Side-chain variants of a minibinder against a Burkholderiaceae DUF1488 protein

The starting design is a helical minibinder of 80 residues that has no reliably predicted position on its target, a DUF1488 domain-containing protein from Burkholderiaceae. All structures and effects described here are computed, and none has been confirmed by experiment.

Target sequence: MEVPDRAPAVSPDGRAVVFKLSARGRDVEGAVARAALEEHFWLPPDADAARTLKTFENGRNRIVAVAQRKLLARPDEPLWLTVNDFLTR

Starting design: SGGTDKELAELFLKDVDKFFVKFLKKNGKLEEKDVKRWMAVAGAEFMDKYGLTSDEMTSVYNLKKKEAMEIVKEARKKYQ

The two are predicted to dock like this:
């Protein structure tokens, strides 16, 4: 089985990166807020779409790990990652 | 890769110094609220240079975060 879609996209309004992850044999769509990429993933404030997607890729492992944990905790909610989802305790 | 991270952290400090001195010589001013934004630019450039993931960059930064911020503070004091 191939790994789920590796073609993330910047949302039309530029406020998020939309991506897919595999969960329990199914593809689940999630989004990570641009603000989270800026705060936690070294995204420059004026980054264009190409830089934004590169930033997502450079942080993919952590983003997917956080997304998987949030999906397990809140399986019936949209999978939207915000700044607060990446805070350490 | 603790030793590699330490070596990269020292290189990052040199890049931070060069980046912020150049920035201040050109612009004459750097507001405190903008330091984090421009550090992100410096970090992104460093990641490109050395092929680092965001986690690797964060690990490198955290080893010398205080020193990096002190470099910026000293540059602001000297060139503002």
């Amino acid at each position: 089985m191939e790994v789920p879609d590796r073609a993330p996209a910047v949302s039309p309004d530029g406020r998020a990166v939309v991506f897919k992850l595999s969960a329990r044999g199914r593809d689940v769509e999630g989004a990570v807020a641009r603000a989270a990429l800026e705060e936690h993933f070294w995204l420059p404030p004026d980054a264009d779409a190409a830089r934004t997607l590169k930033t997502f890729e450079n942080g993919r492992n952590r983003i997917v790990a956080v997304a998987q944990r949030k999906l397990l905790a809140r399986p019936d909610e949209p999978l939207w990652l915000t700044v607060n989802d990446f805070l350490t305790r | 890769s603790g030793g590699t991270d330490k070596e990269l952290a020292e290189l990052f400090l040199k890049d931070v110094d060069k980046f912020f001195v150049k920035f201040l010589k050109k612009n004459g001013k750097l507001e405190e609220k903008d330091v984090k934004r421009w550090m992100a630019v410096a970090g992104a450039e460093f990641m490109d240079k050395y092929g680092l993931t965001s986690d690797e960059m964060t690990s490198v930064y955290n080893l010398k975060k205080k020193e990096a911020m002190e470099i910026v503070k000293e540059a602001r004091k000297k060139y503002q």

Each variant is made from, and compared with, the working design, meaning the best design up to that point. Edits always refer to binder residues.

Thr58→Asp, in the binder's third helix, is predicted to improve binding greatly. The binder now takes up a defined position, in which Asp58 forms a hydrogen bond to target Trp42 and a salt bridge with target Arg62. A carboxylate can both accept hydrogen bonds and pair with a positive charge, which probably makes it an anchor where neutral threonine is not. This variant becomes the working design.

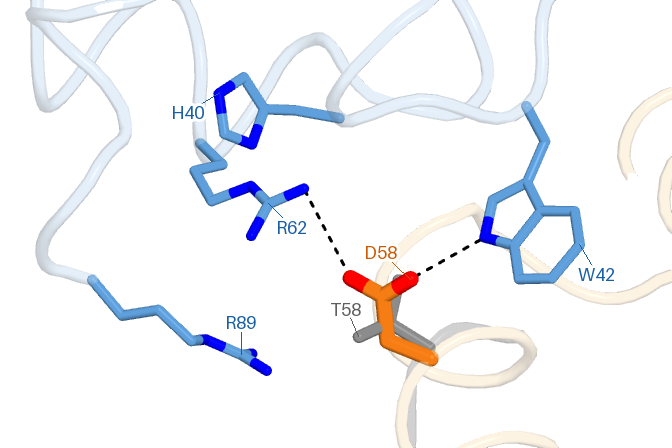
Thr58→Asp, with the old side chain in gray, the new one in orange, and target His40, Trp42, Arg62 and Arg89 in blue. Dashes in these pictures mark polar contacts in a single prediction; a bond that most other predictions lack is treated as absent in the text.

Asp58→Ile is computed to be strongly unfavorable. Isoleucine can supply neither the hydrogen bond to target Trp42 nor the charge that meets target Arg62, and the binder's placement becomes uncertain again. This supports the view that these polar contacts anchor the complex, and Asp58 stays.

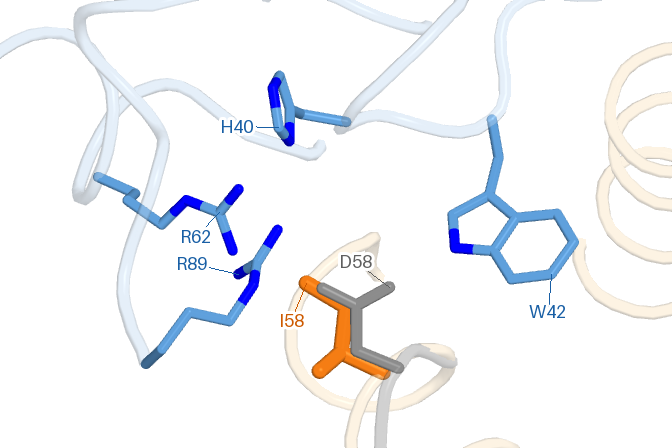
Asp58→Ile, shown with target His40, Trp42, Arg62 and Arg89.

With Ala40→Val, in the second helix, predicted binding is reduced. The alanine lightly brushes Trp42, Leu43 and Pro44 in a target loop. The valine variant docks differently, with Val40 lying against target Glu29, Gly30, Ala31 and Pro78 and making a backbone hydrogen bond to target Trp80. The original arrangement may lack room for a branched side chain, and alanine is kept.

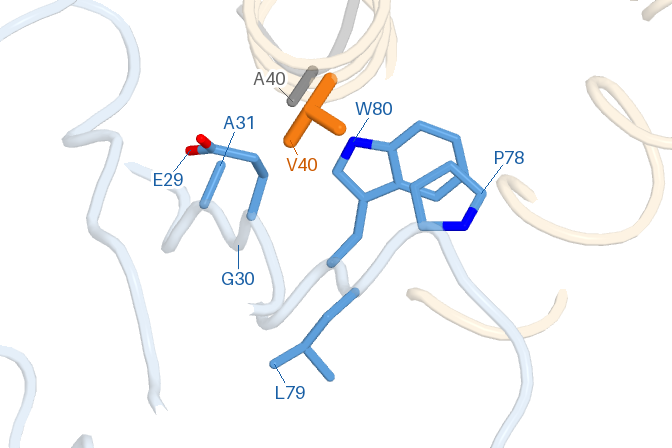
Ala40→Val, with the old binder laid onto the new pose beside target Glu29, Gly30, Ala31, Pro78 and Trp80.

Ser54→Gln, at the start of the third helix, is predicted to impair binding severely. The serine rests against target Phe41 and hydrogen-bonds to its backbone, while its own backbone bonds to that of target Asn58. With glutamine there is no dependable docking, possibly because a long side chain cannot fit where the two backbones come so close. The edit is dropped.

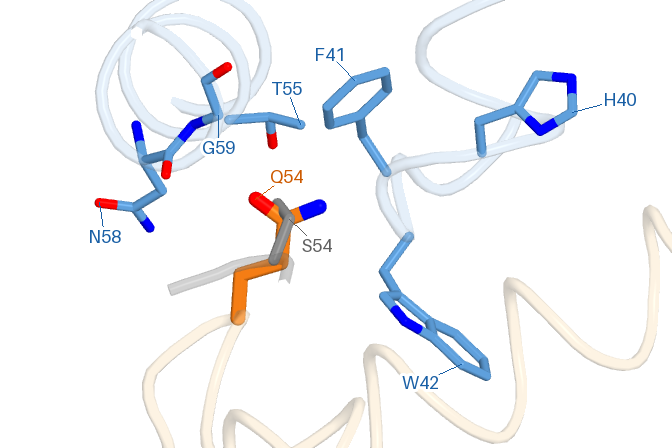
Ser54→Gln among target Phe41, Trp42, Thr55, Asn58 and Gly59.

Thr53→Asn, in the loop leading into the third helix, is computed to be favorable. Threonine only grazes target Asn58, whereas asparagine settles against it. The unbranched base and polar amide of asparagine may suit this polar neighbor better, and the gain comes even though binder Ser54 loses its hydrogen bond to the backbone of target Phe41. The working design now carries Thr53→Asn + Thr58→Asp.

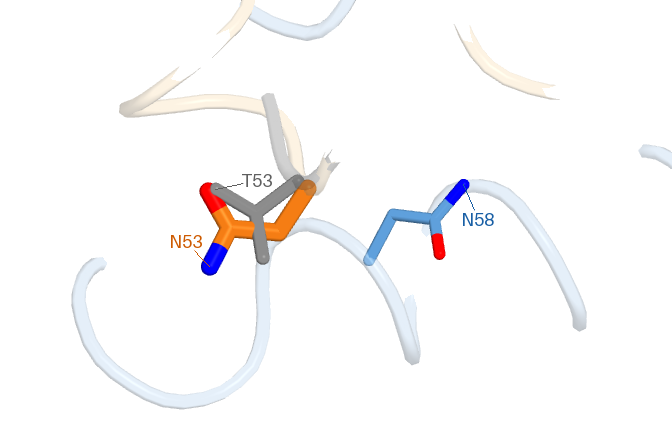
Thr53→Asn next to target Asn58.

Predicted binding is sharply reduced by Met47→Phe in the second helix. Methionine lies against both Trp42 and Asn58 of the target, but phenylalanine keeps only Trp42. Binder Ala40 also loses its packing against that tryptophan, and a new salt bridge from binder Asp48 to target Lys54 does not compensate. A rigid ring probably fits this space less well than a flexible chain, so methionine remains.

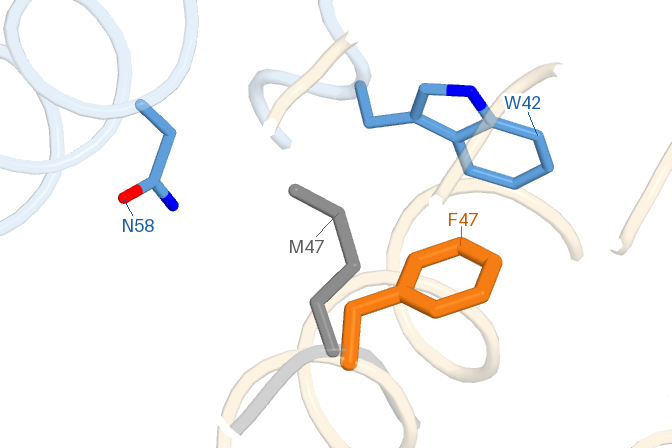
Met47→Phe with target Trp42 and Asn58.

Ser54→Glu is predicted to impair binding greatly and is not kept. Where serine allows a backbone hydrogen bond with target Asn58, glutamate leaves the binder without a well-defined position. An acid might seem suited to the neighborhood of target Arg62, but neutral glutamine fares similarly, which points to length more than charge as the difficulty.

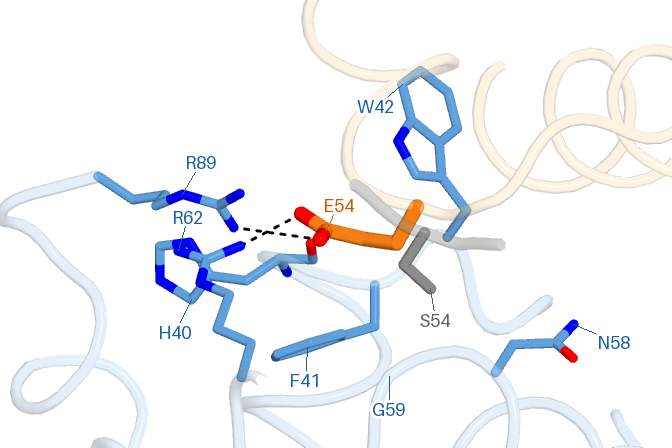
Ser54→Glu near target Phe41, Trp42, Asn58, Gly59 and Arg62.

Gly43→Ile, in the second helix, is computed to be unfavorable. Isoleucine turns a marginal contact with target Trp42 into real packing, but binder Val41 no longer packs against target Pro45, nor binder Met57 against target Trp42. The added bulk seems to prop the surfaces apart, gaining a local contact at the expense of others. Glycine is retained.

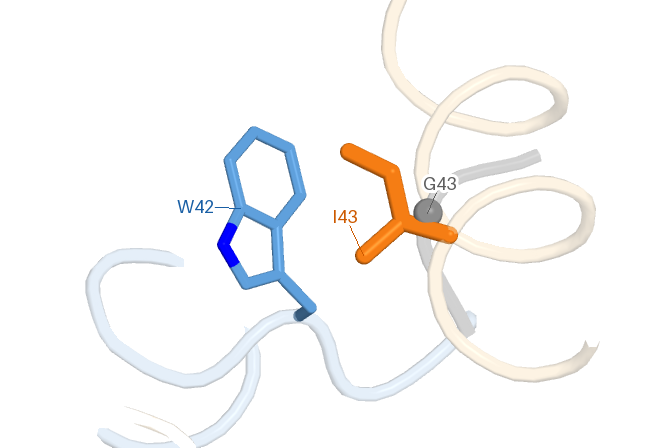
Gly43→Ile beside target Trp42.

For Arg37→Ile, earlier in the same helix, predicted binding is reduced. Both side chains lie against target Pro45, yet with isoleucine binder Ala40 loses its packing against target Trp42, as does binder Val41 against target Pro45. Arginine's long, flexible stem may cover the proline without displacing the helix, which a short branched residue could find harder. The working design keeps Arg37.

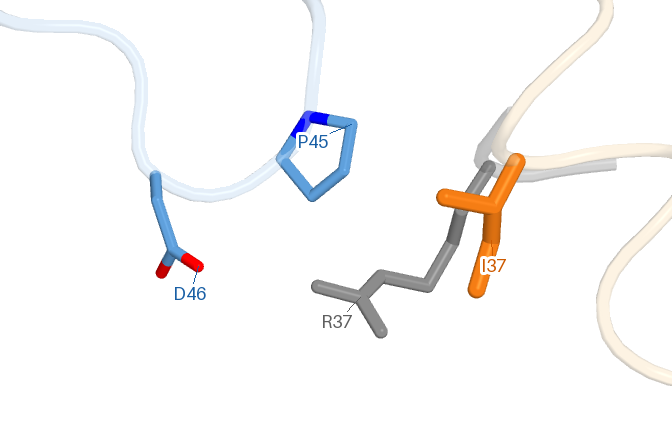
Arg37→Ile with target Pro45 and Asp46.

Tyr61→Ile, in the third helix, is computed to be highly unfavorable. Isoleucine still meets target Trp42, as tyrosine does, and the losses appear on the binder's second helix, where Ala40 and Val41 stop packing against target Trp42 and Pro45 respectively. Branching close to the backbone may alter how the two helices sit around the target loop. The variant is set aside.

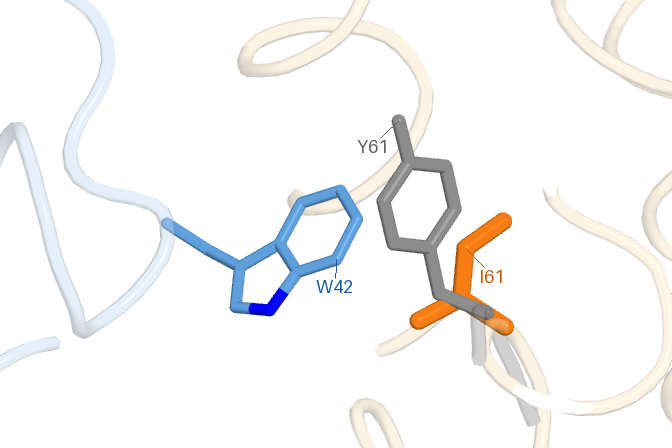
Tyr61→Ile next to target Trp42.

Arg37→Leu is predicted to impair binding severely. Leucine hardly reaches target Pro45, against which arginine packs, although that alone seems a small change for so large an effect. Since isoleucine keeps the contact and is also unfavorable, arginine's length or charge may contribute something that a hydrophobic replacement cannot. Arginine again stays.

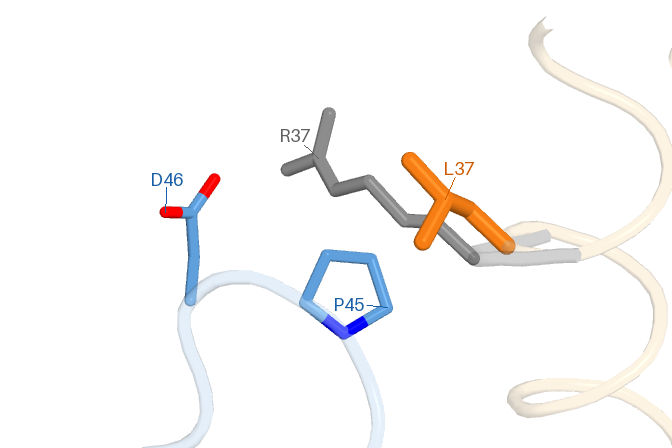
Arg37→Leu alongside target Pro45 and Asp46.

With Met57→Val, in the third helix, predicted binding is greatly reduced. Both residues pack against target Trp42, so the contacts do not explain the result. Valine is shorter and less suited to a helix than methionine, and either property could matter. The edit is not carried forward.

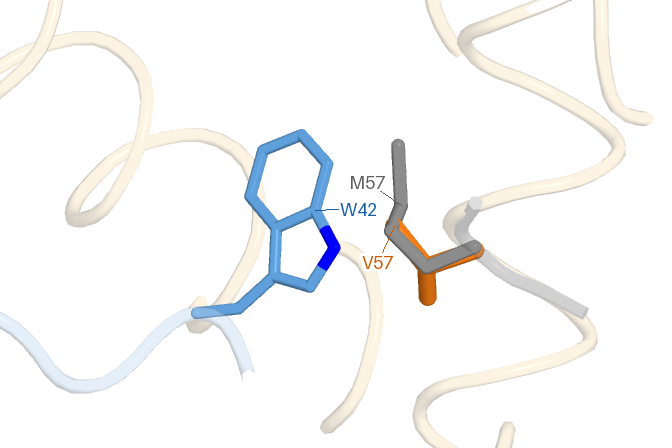
Met57→Val beside target Trp42.

Met47→Gln is computed to be unfavorable. Glutamine is close to methionine in length, but it only skims target Phe41, Trp42 and Asn58, whereas methionine sits firmly against the latter two. A polar amide is probably a poorer partner for the tryptophan ring than a nonpolar thioether, and the working design is unchanged.

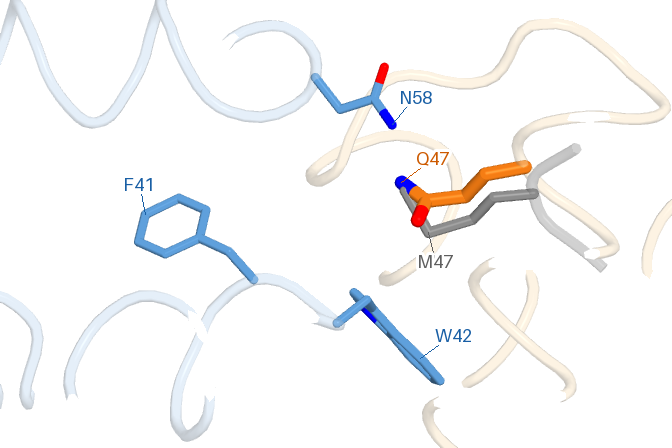
Met47→Gln with target Phe41, Trp42 and Asn58.

Met47→Trp is predicted to impair binding strongly and is discarded. The large ring rests on target Thr55 and Asn58 and gives up target Trp42. Binder Asp48 gains a salt bridge with target Lys54, and binder Leu52 a backbone hydrogen bond to target Asn58. As with phenylalanine, the added polar contacts may reflect a shifted interface that fits less well around the target's tryptophan.

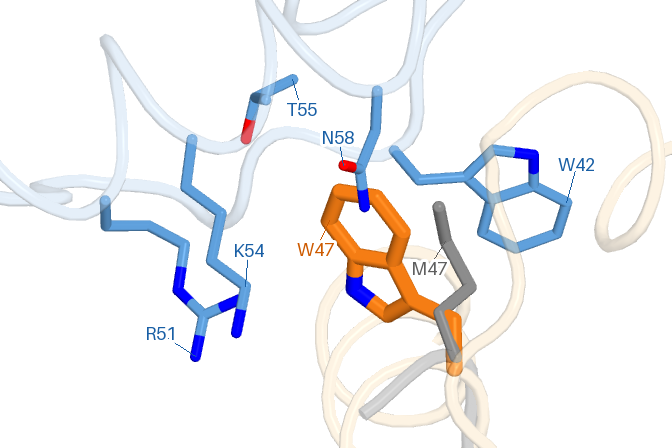
Met47→Trp among target Trp42, Arg51, Lys54, Thr55 and Asn58.

Predicted binding is essentially unchanged by Ser54→Val. Valine preserves the backbone hydrogen bond with target Asn58 and nestles against target Phe41, Asn58 and Gly59. Set beside the glutamine and glutamate variants, this suggests that the position needs a compact side chain, whether polar or not. With no clear gain, the working design keeps serine.

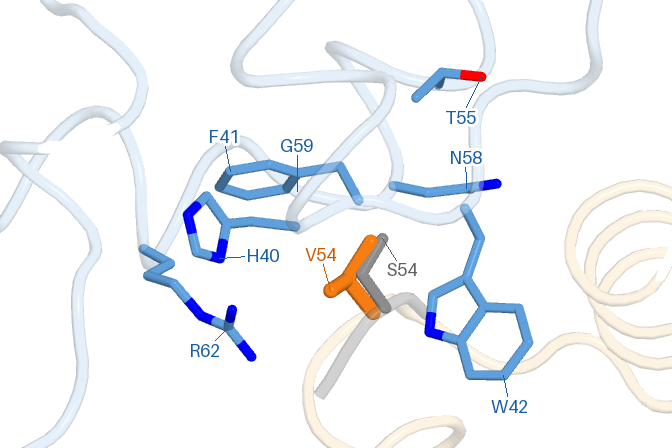
Ser54→Val near target Phe41, Trp42, Thr55, Asn58 and Gly59.

Asp48→Glu, in the second helix, is computed to be very unfavorable despite conserving the charge. Either acid forms a salt bridge with target Arg51, and the contacts give no reason for the loss. The extra methylene might make the pairing geometry poorer or the side chain costlier to hold still. Aspartate is kept.

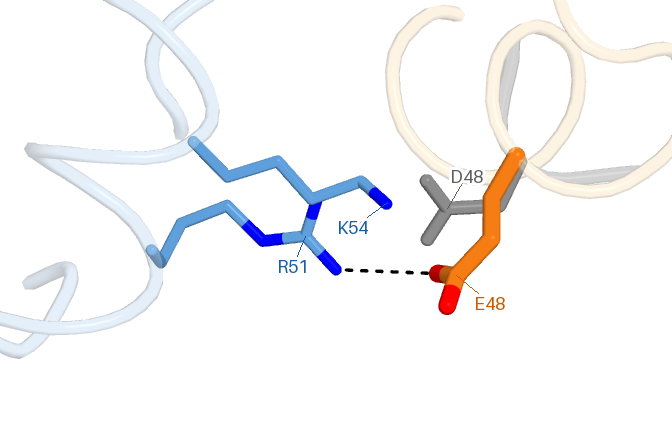
Asp48→Glu with target Arg51 and Lys54.

Val41→Ala, in the second helix, is predicted to improve binding. Valine contacts target Pro44 and Pro45, while alanine retains only Pro44, so the gain does not come from added contact. A smaller side chain may let the helix sit more comfortably against the rigid prolines, and alanine also favors helical structure. The edit joins the working design.

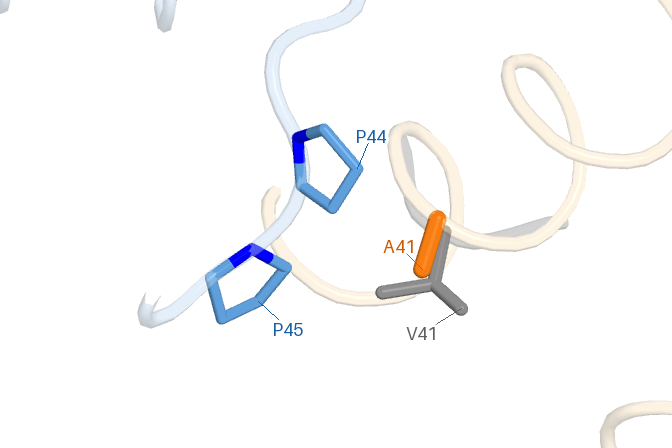
Val41→Ala beside target Pro44 and Pro45.

Tyr61→Ala leaves predicted binding about the same. Alanine still packs against target Trp42, and binder Lys36 gains packing against target Glu39. The aromatic ring therefore appears dispensable, and the penalty for isoleucine here more likely comes from its shape than from the loss of tyrosine. Tyr61 remains in place.

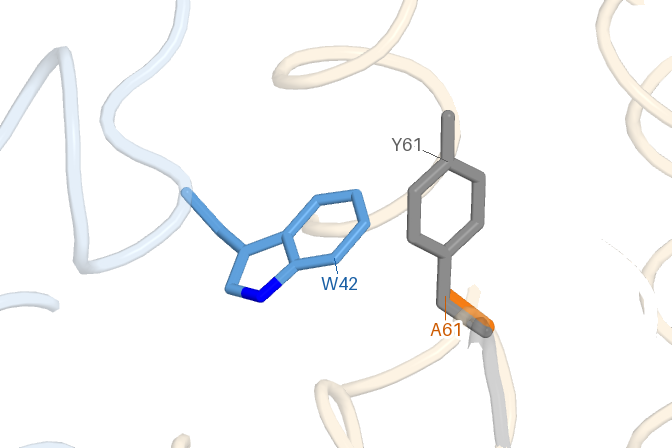
Tyr61→Ala next to target Trp42.

The best design overall carries Val41→Ala + Thr53→Asn + Thr58→Asp. Its predicted binding is greatly improved over that of the start, and its interface is modelled with confidence.

Final design: SGGTDKELAELFLKDVDKFFVKFLKKNGKLEEKDVKRWMAAAGAEFMDKYGLNSDEMDSVYNLKKKEAMEIVKEARKKYQ

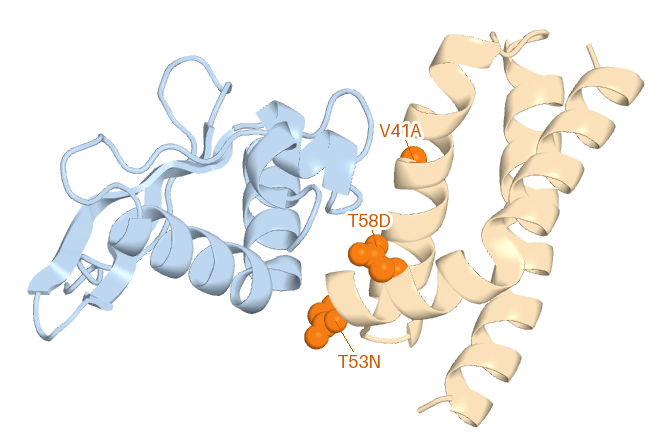
The whole final complex, with the target in pale blue, the binder in pale orange, and the changed side chains Ala41, Asn53 and Asp58 as orange spheres.

For this target, the predictions favor a binder that surrounds the loop residue Trp42, covers the nearby Pro44 and Pro45, and pairs acids with the helical residues Arg51 and Arg62. The clearest preference is for aspartate at binder position 58, linking target Trp42 and Arg62. In the final model, binder Asp55 also pairs with target Arg62, and binder Lys36 with target Glu39, though neither is tested by an edit. Opposite target Arg51, binder position 48 does much better with aspartate than with glutamate.

The favored packing combines flexible and small side chains. Binder Met47 and Met57 lie against target Trp42, binder Arg37 and the unvaried Trp38 cover target Pro45, and binder Asn53 meets target Asn58. Where the second helix passes the target loop, the binder does best with Ala40, Ala41 and Gly43, alongside the unvaried Ala44. Binder position 54 accepts serine or valine, both of which preserve the backbone hydrogen bond to target Asn58, and position 61 accepts tyrosine or alanine.

On the binder, the predictions disfavor removing the acid at 58, adding bulk at 40, 41 or 43, and placing long side chains at 54. They also weigh against aromatic rings or glutamine at 47, isoleucine or leucine at 37, valine at 57 and isoleucine at 61. Preserving the close fit around target Trp42 and the neighboring prolines appears to matter more than adding contacts with larger residues.